The starting design is an antibody Fv that sits mainly on the loops of a reactive intermediate/imine deaminase.

Target: MEFITATEAPAAIGPYSHAVVRNGLAYCSGALPLDPASMALVDGIEGQSEQVIKNMTAVLEAAGSSLNKVVKTTIFLSDMGDFPVVNRVYAAAFGEHKPARSTVQVAALPLGALIEIECIAEVE

Starting design: VH: EVQLVESGGGVVQPGGSLRLSCAASGFTFDDYMMSWIRQAPGKGLEWVSGIFPGSDKGYYRDSVKGRFTISRDNSRKTLYLQMNSLRAEDTAVYYCARPTDENPYERNFAYWGQGTTVTVSS VL: DIVMTQTPLSLPVTPGEPASISCRSNQDLRDSNGDNLLEWYLQKPGQSPRLLIYKASTRASGVPDRFSGSGAGTDFTLRISRVEAEDVGVYYCMQSRQIPFTFGQGTKVDIK

Structure prediction before any mutation:
């Protein structure tokens, strides 16, 4: 079992790894929309969606994976009304690759974030 | 109850090294962001470095990046600052600090040690 | 980096009278929750700093109610409703919105 720390992603803010690799799969922690250098939340749902995917990409790359190897995503939203914006940013990032996906609205996210995304990906 | 005690300060020549320690007690050390703040003689406060819970990635002000390394040892409940390539402008009292208990994401400085003095002079 | 500017830098006071200190940032300090990530600290002579106010207006535990914080966005004020002799020292504002965290230059409060 390999524990992954991605230097290009925001530091973990609790007792967890960015990802754990086992049996050819990376189990990635939920990415928050923090700027990795300033640890500030990016403004607005469109910017937060872009930053979450950027942070998730950094974790995947540190684990030896990539967006096109993602098999499952789970999207956590503070407001389901944001889904159209999130879906547009998500579609642009994944392109023709279409992982399995769940989307849910939650009562709150860490730091008051508007979006968090976790994923599972293949490692080669 | 909450107690932070800095040590490891001293007098060193430019280019030298020092390692500061901050011994923590009276709280669950593992759960908090920890920071180093410094104050040059007769000057204001300056945040130097911070480290989040569960991570060994440090964050730094630009003037110390590459020279200073923050770390934490949760088993010993101790925060460290390794200072290399010291310069005259690094002369200061160094404080460690921890945030309020209000929520797990607080980044303010509610608790401070009494500080340890670093003097860099030729 | 976010630049914090305090005025005045020196504030002579008479005990029993009000005092106020201004802090301005070059960037908006609100987070996604609408909280203003601005703190005030007091450093009394020969002591470590003490947190007075966080989130622009919330008093820290044990801080007397004569201290109050106000403001939003880029402009903030610390007020002391009636200054006491024990309030002398240097007052700093700080932003915790983003790393690096940055302090104002300090305001030295002294008895006239």
């Amino acid at each position: 079992m390999e524990f992954i720390t991605a230097t290009e992603a925001p530091a973990a803010i609790g007792p967890y790894s960015h990802a754990v690799v086992r049996n050819g799969l990376a189990y990635c922690s939920g990415a928050l929309p923090l700027d990795p250098a300033s640890m500030a939340l990016v403004d607005g749902i469109e910017g937060q969606s872009e930053q979450v995917i950027k942070n998730m990409t950094a974790v995947l790359e540190a684990a030896g994976s990539s967006l096109n190897k993602v098999v499952k995503t789970t999207i956590f939203l503070s407001d389901m009304g944001d889904f159209p914006v999130v879906n547009r940013v998500y579609a642009a990032a994944f392109g023709e690759h279409k992982p399995a996906r769940s989307t849910v609205q939650v009562a709150a996210l860490p730091l008051g974030a508007l979006i968090e995304i976790e994923c599972i990906a293949e490692v080669e | 109850e909450v107690q932070l005690v800095e040590s490891g300060g001293g007098v060193v020549q430019p280019g030298g090294s020092l390692r500061l320690s901050c011994a923590a007690s009276g709280f669950t050390f593992d759960d908090y962001m920890m920071s180093w703040i410094r104050q040059a003689p007769g000057k204001g406060l300056e945040w130097v470095s911070g480290i989040f819970p569960g991570s060994d990635k440090g964050y730094y002000r630009d003037s110390v990046k590459g020279r200073f390394t923050i770390s934490r040892d949760n088993s010993r409940k101790t925060l460290y600052l390794q200072m290399n390539s010291l310069r005259a402008e690094d002369t200061a009292v160094y404080y460690c600090a921890r945030p309020t208990d209000e929520n797990p994401y607080e980044r303010n400085f509610a608790y401070w040690g009494q500080g340890t003095t670093v003097t860099v002079s030729s | 980096d976010i630049v914090m500017t305090q005025t005045p830098l020196s504030l002579p006071v008479t005990p029993g009278e009000p005092a106020s200190i201004s802090c301005r940032s070059n960037q908006d300090l609100r987070d996604s929750n609408g909280d203003n990530l601005l703190e005030w600290y007091l450093q009394k002579p020969g002591q470590s700093p003490r947190l007075l106010i966080y989130k622009a207006s919330t008093r820290a535990s044990g801080v007397p109610d004569r201290f109050s914080g106000s403001g939003a966005g880029t402009d903030f004020t610390l007020r002391i409703s009636r200054v006491e002799a024990e309030d002398v020292g240097v007052y700093y504002c700080m932003q915790s919105r983003q790393i690096p965290f940055t302090f104002g230059q300090g305001t030295k409060v002294d008895i006239k």

Numbering is sequential along each chain. Heavy CDR-H2 lies along target T7 to G14, heavy Y105 rests on target I13, P110 and L111, and light CDR-L3 meets target S38 to D43. Both chains touch target M39. All structures and outcomes here are computed, with no measured affinities behind them.

## Design 1

Q: With heavy K to D at position 57, Y to M at 105 and R to L at 107, is predicted binding tighter or weaker than at the start?

A: Far weaker. Heavy K57 and R107 hydrogen-bond to the target backbone, which aspartate and leucine side chains are poorly suited to imitate, and methionine lacks heavy Y105's ring. No reliable pose emerges, so the cause is uncertain.

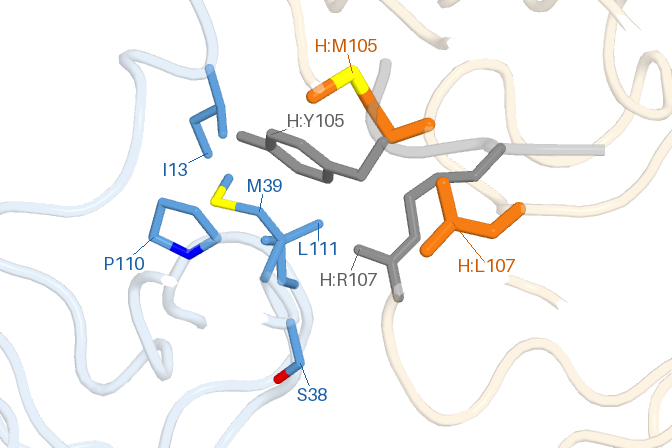
Heavy Y105M and R107L near target I13, M39 and P110, with old side chains gray, new ones orange and target residues blue. Here and below, any dashes link polar atoms that lie close in one sampled model; the description keeps to bonds found in a majority of the models.

## Design 2

Q: Do heavy Y to V at position 105, light S to Q at 32 and light R to F at 97 outperform the start?

A: No, they are predicted to underperform. The smaller heavy V105 keeps target I13 but loses P110 and L111. Light Q32 trades a hydrogen bond to target Q48 for packing. Light F97 touches target A40 but cannot reproduce arginine's salt bridge to D43.

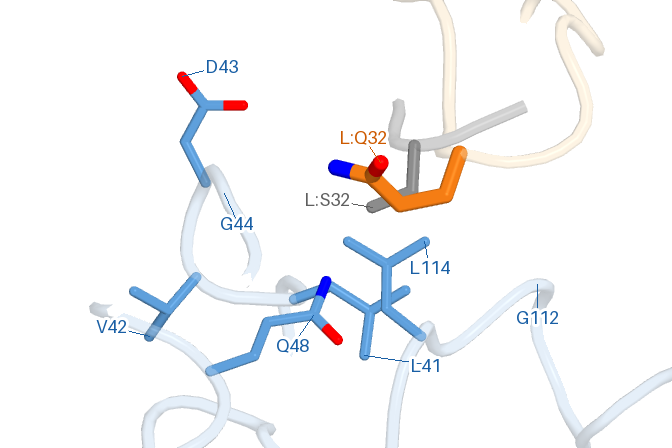
Light S32Q near target L41, Q48 and G112.

## Design 3

Q: Would heavy F to Q at position 52, K to R at 57 and Y to F at 59 disrupt binding?

A: Yes, severely, in the prediction. The model cannot place this design reliably. Losing heavy F52's ring against target I13 and M39 may matter, as may losing heavy Y59's hydrogen-bonding hydroxyl.

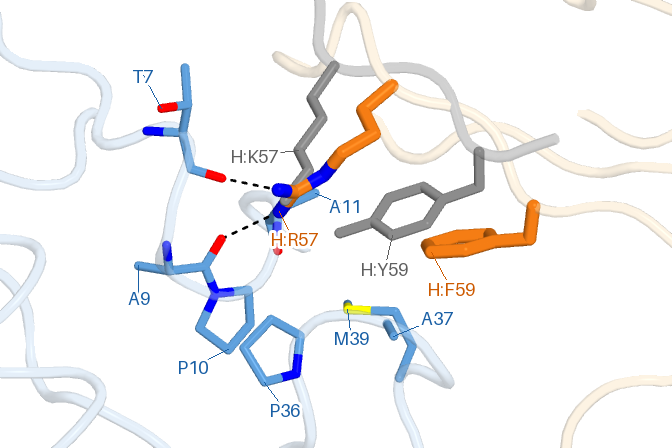
Heavy K57R and Y59F near target T7, A11 and P36.

## Design 4

Q: What is the predicted effect of heavy P to V at position 53, heavy G to P at 54 and light I to F at 99?

A: Strongly negative. Heavy P53 and light I99 each make a backbone hydrogen bond, to target G14 and S38 respectively. Moving a proline could reshape CDR-H2, and phenylalanine could crowd target M39, but there is no dependable pose to check.

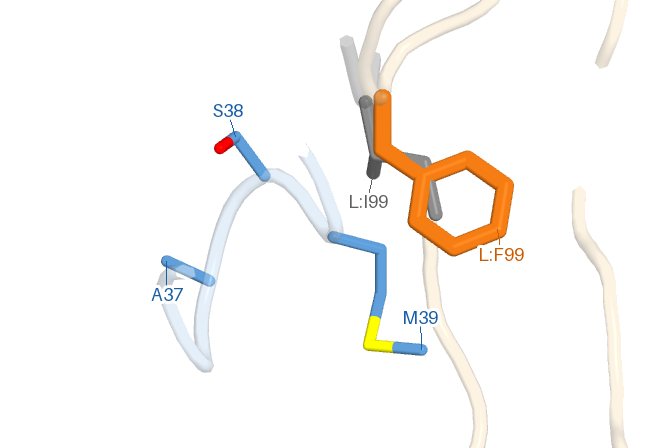
Light I99F near target S38 and M39.

## Design 5

Q: Suppose we introduce light R to K at position 30, D to L at 31 and I to L at 99. What happens?

A: Predicted binding rises greatly, and this becomes the best design so far. Light L31 packs on target L41 and L111, where aspartate had no lasting contact. Light L99 keeps isoleucine's contacts, and light K30 stays uninvolved. Leucine meeting leucines plausibly explains the gain, though no mutation is isolated and CDR-H2 contacts also shift.

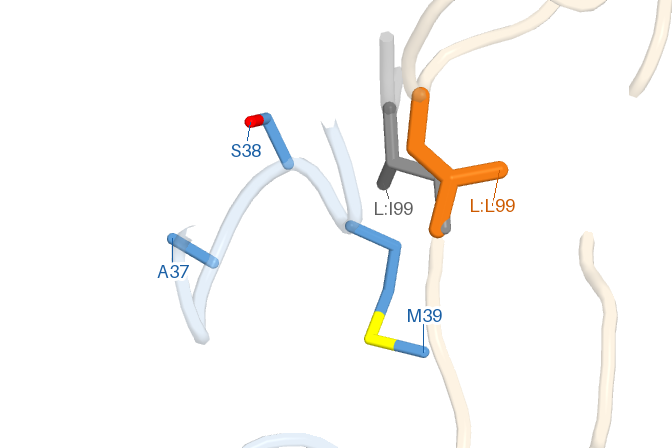
Light I99L near target S38 and M39.

## Design 6

Q: With heavy Y to K at position 59, heavy R to F at 107 and light L to G at 99, is predicted binding tighter or weaker than for design 5?

A: Much weaker, with no trustworthy pose. All three original residues touch target M39, so replacing them probably strips away its surroundings.

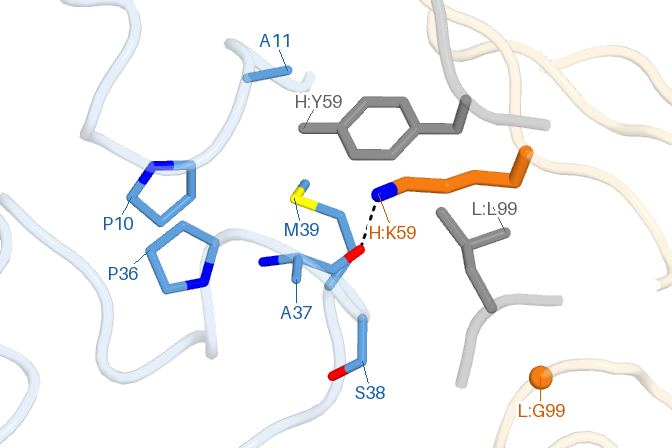
Heavy Y59K and light L99G near target A11, S38 and M39.

## Design 7

Q: Do heavy Y to Q at position 105, heavy R to Y at 107 and light L to P at 99 outperform design 5?

A: No, predicted binding falls far short, and the pose is unresolved. Proline lacks the backbone NH that light L99 may offer target S38, and glutamine is a polar substitute for heavy Y105's ring.

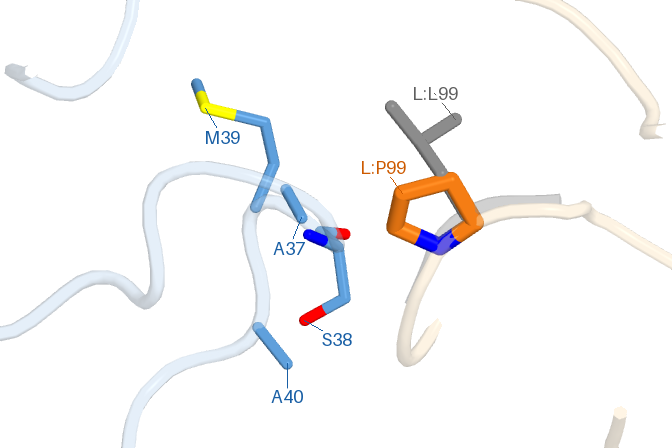
Light L99P, laid onto the earlier design's pose, near target S38 and M39.

## Design 8

Q: Would heavy P to Y at position 104, E to I at 106 and F to L at 109 disrupt design 5's binding?

A: Yes, the predicted loss is large. Heavy Y104 gains target I13 and P110 while heavy Y105 loses both, suggesting that the new ring displaces its neighbor. Heavy 106 and 109 make no steady contact before or after.

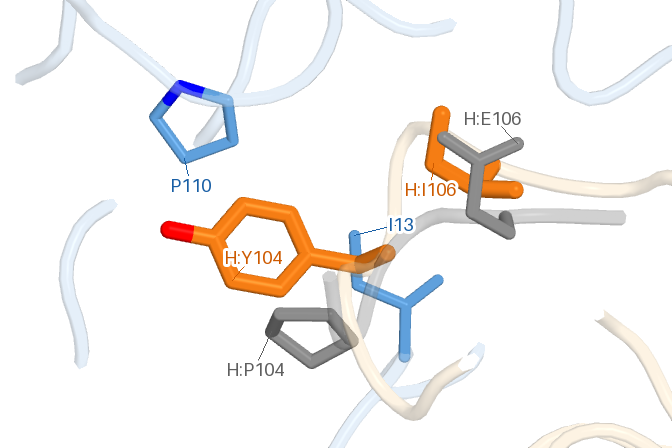
Heavy P104Y and E106I near target I13 and P110.

## Design 9

Q: What is the predicted effect on design 5 of heavy D to Q at position 31, S to Q at 55 and P to S at 104?

A: Neutral, so none is kept. Heavy Q31 still only grazes target P15, heavy Q55 adds target T5, and heavy S104 gives up a faint touch on target I13.

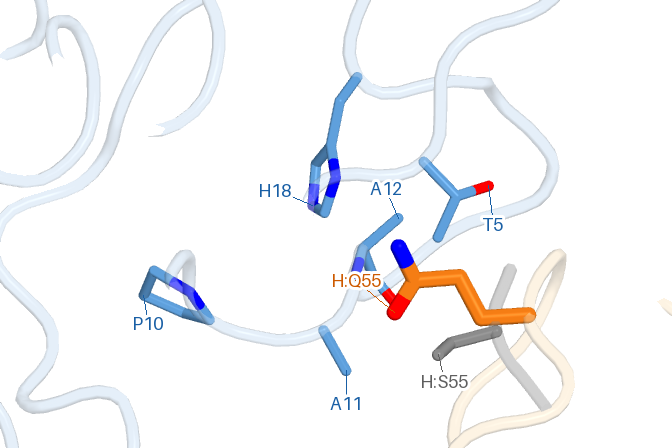
Heavy S55Q near target T5 and A11.

## Design 10

Q: Suppose design 5 receives heavy P to D at position 104, light N to M at 33 and light L to V at 99. What happens?

A: Predicted binding drops sharply. Light M33 adds target S78, but the shorter light V99 no longer reaches target M39. Heavy D104 brings a charge against target I13, which heavy Y105 again loses.

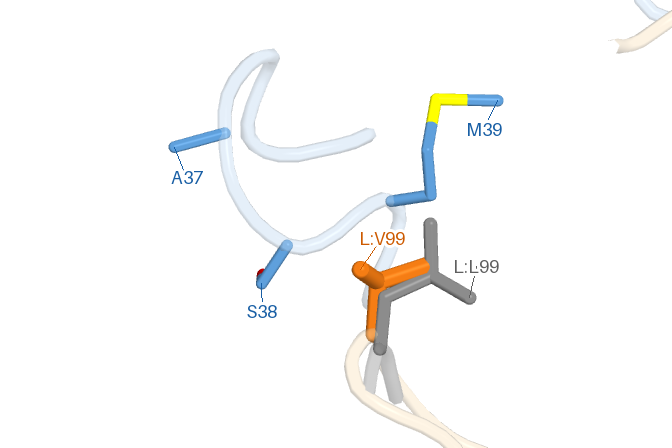
Light L99V near target S38 and M39.

## Design 11

Q: With heavy D to L at position 31, E to D at 102 and F to L at 109, is predicted binding tighter or weaker than for design 5?

A: Tighter, making this the best design so far. Heavy L31 packs on target P15, which aspartate and glutamine only brush, so a nonpolar side chain seems to suit that ring. Heavy D102 and L109 make no steady contact but could contribute indirectly.

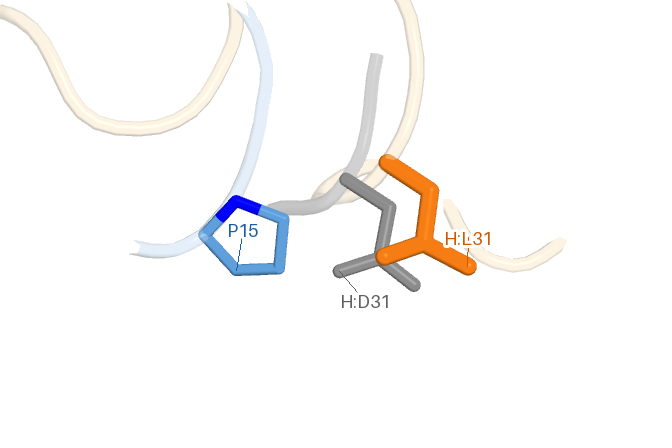
Heavy D31L beside target P15.

## Design 12

Q: Do heavy M to L at position 33, heavy N to D at 103 and light L to Q at 37 outperform design 11?

A: No, predicted binding is on par, and design 11 stays. None of these positions steadily touches the target, and heavy R107's new contact with target L111 brings no evident benefit.

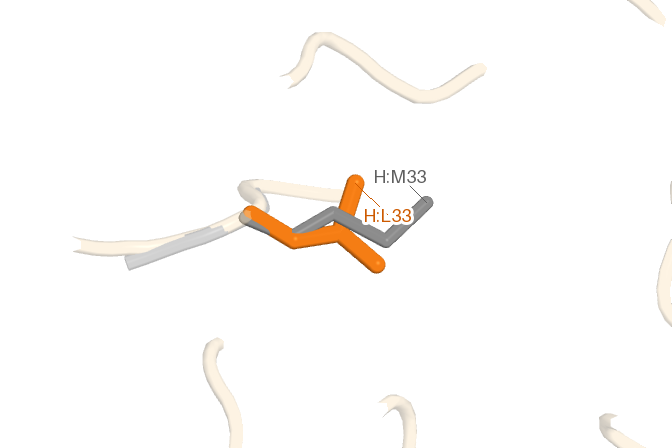
Heavy M33L, with no target residue close enough to draw.

## Design 13

Q: Would heavy F to M at position 52, P to Q at 53 and R to G at 107 disrupt design 11's binding?

A: Yes, by a wide predicted margin. Heavy Q53 gains a hydrogen bond to target I13's backbone, but heavy M52 loses I13, heavy G107 loses the bond to target M39, and heavy Y105 slips off target P110.

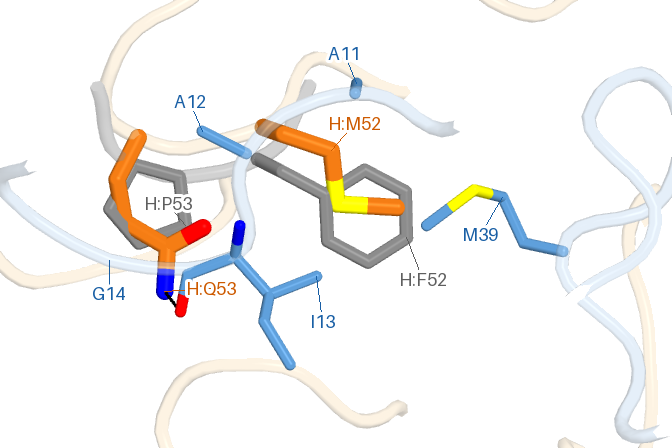
Heavy F52M and P53Q near target I13, G14 and M39.

## Design 14

Q: What is the predicted effect on design 11 of heavy Y to F at position 59, light Q to I at 98 and light L to Q at 99?

A: Strongly negative, with no credible pose. Heavy F59 lacks the hydroxyl for bonding to target A11, and light Q99 would put a polar group beside target M39. Either may contribute, as may replacing light Q98 against target A40.

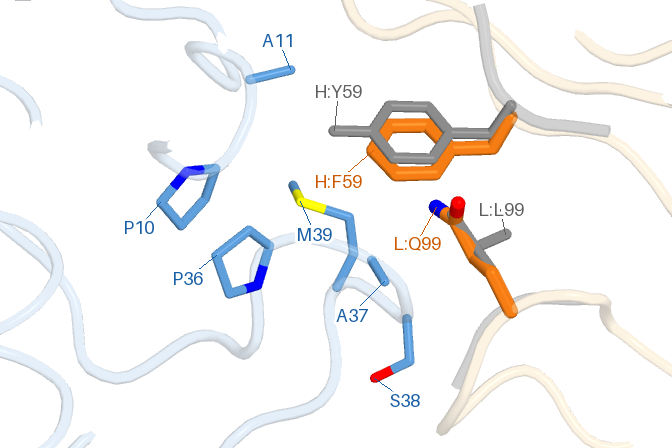
Heavy Y59F and light L99Q, laid onto the earlier design's pose, near target A11, S38 and M39.

## Design 15

Q: Suppose design 11 receives heavy P to I at position 53, light L to F at 31 and light R to T at 97. What happens?

A: Predicted binding decreases greatly. Light F31 reaches target L111 as well as L41, but heavy I53 loses target I13. Light T97 forfeits the D43 salt bridge and L41 backbone bond, probably being too short and uncharged.

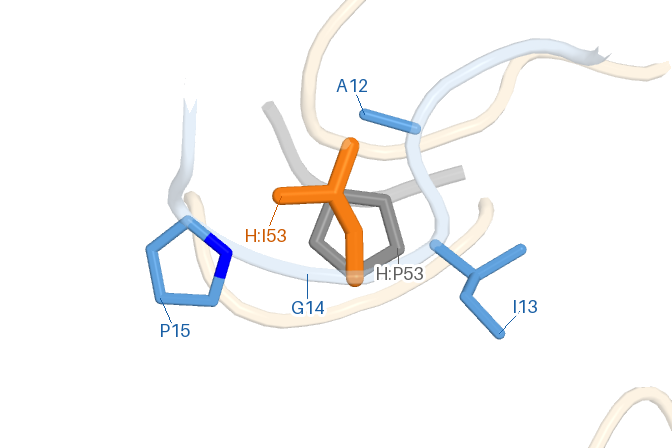
Heavy P53I near target I13 and G14.

## What the target wants

Design 11 is the overall best, predicted to bind far better than the start, with a moderately confident interface. It carries light K30, L31 and L99 and heavy L31, D102 and L109.

Final design: VH: EVQLVESGGGVVQPGGSLRLSCAASGFTFDLYMMSWIRQAPGKGLEWVSGIFPGSDKGYYRDSVKGRFTISRDNSRKTLYLQMNSLRAEDTAVYYCARPTDDNPYERNLAYWGQGTTVTVSS VL: DIVMTQTPLSLPVTPGEPASISCRSNQDLKLSNGDNLLEWYLQKPGQSPRLLIYKASTRASGVPDRFSGSGAGTDFTLRISRVEAEDVGVYYCMQSRQLPFTFGQGTKVDIK

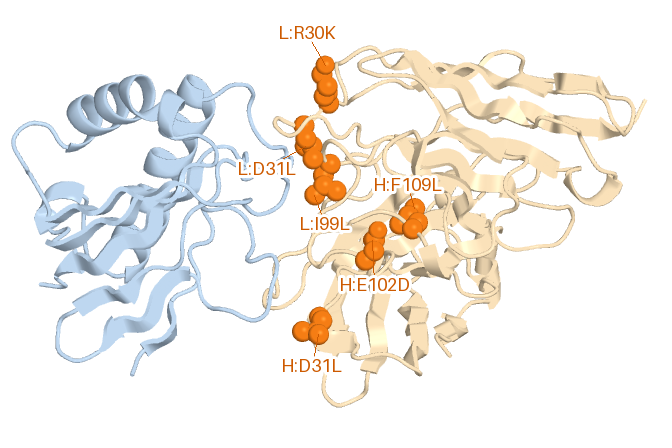
The final complex, with target pale blue, binder pale orange and side chains that differ from the start as orange spheres.

The predictions favor aromatic heavy F52, Y59 and Y105, with heavy P53 and light L99, around the target's nonpolar A11, I13, M39 and P110. They favor hydrogen-bond donors at heavy 57, 59 and 107 for the target backbone, and light R97 for target D43. Leucine at position 31 of each chain appears to suit target P15 (heavy) and L41 (light).

They disfavor shrinking these anchors, removing their donors, or crowding heavy Y105 from position 104. Because mutations always come in groups, each preference remains an inference.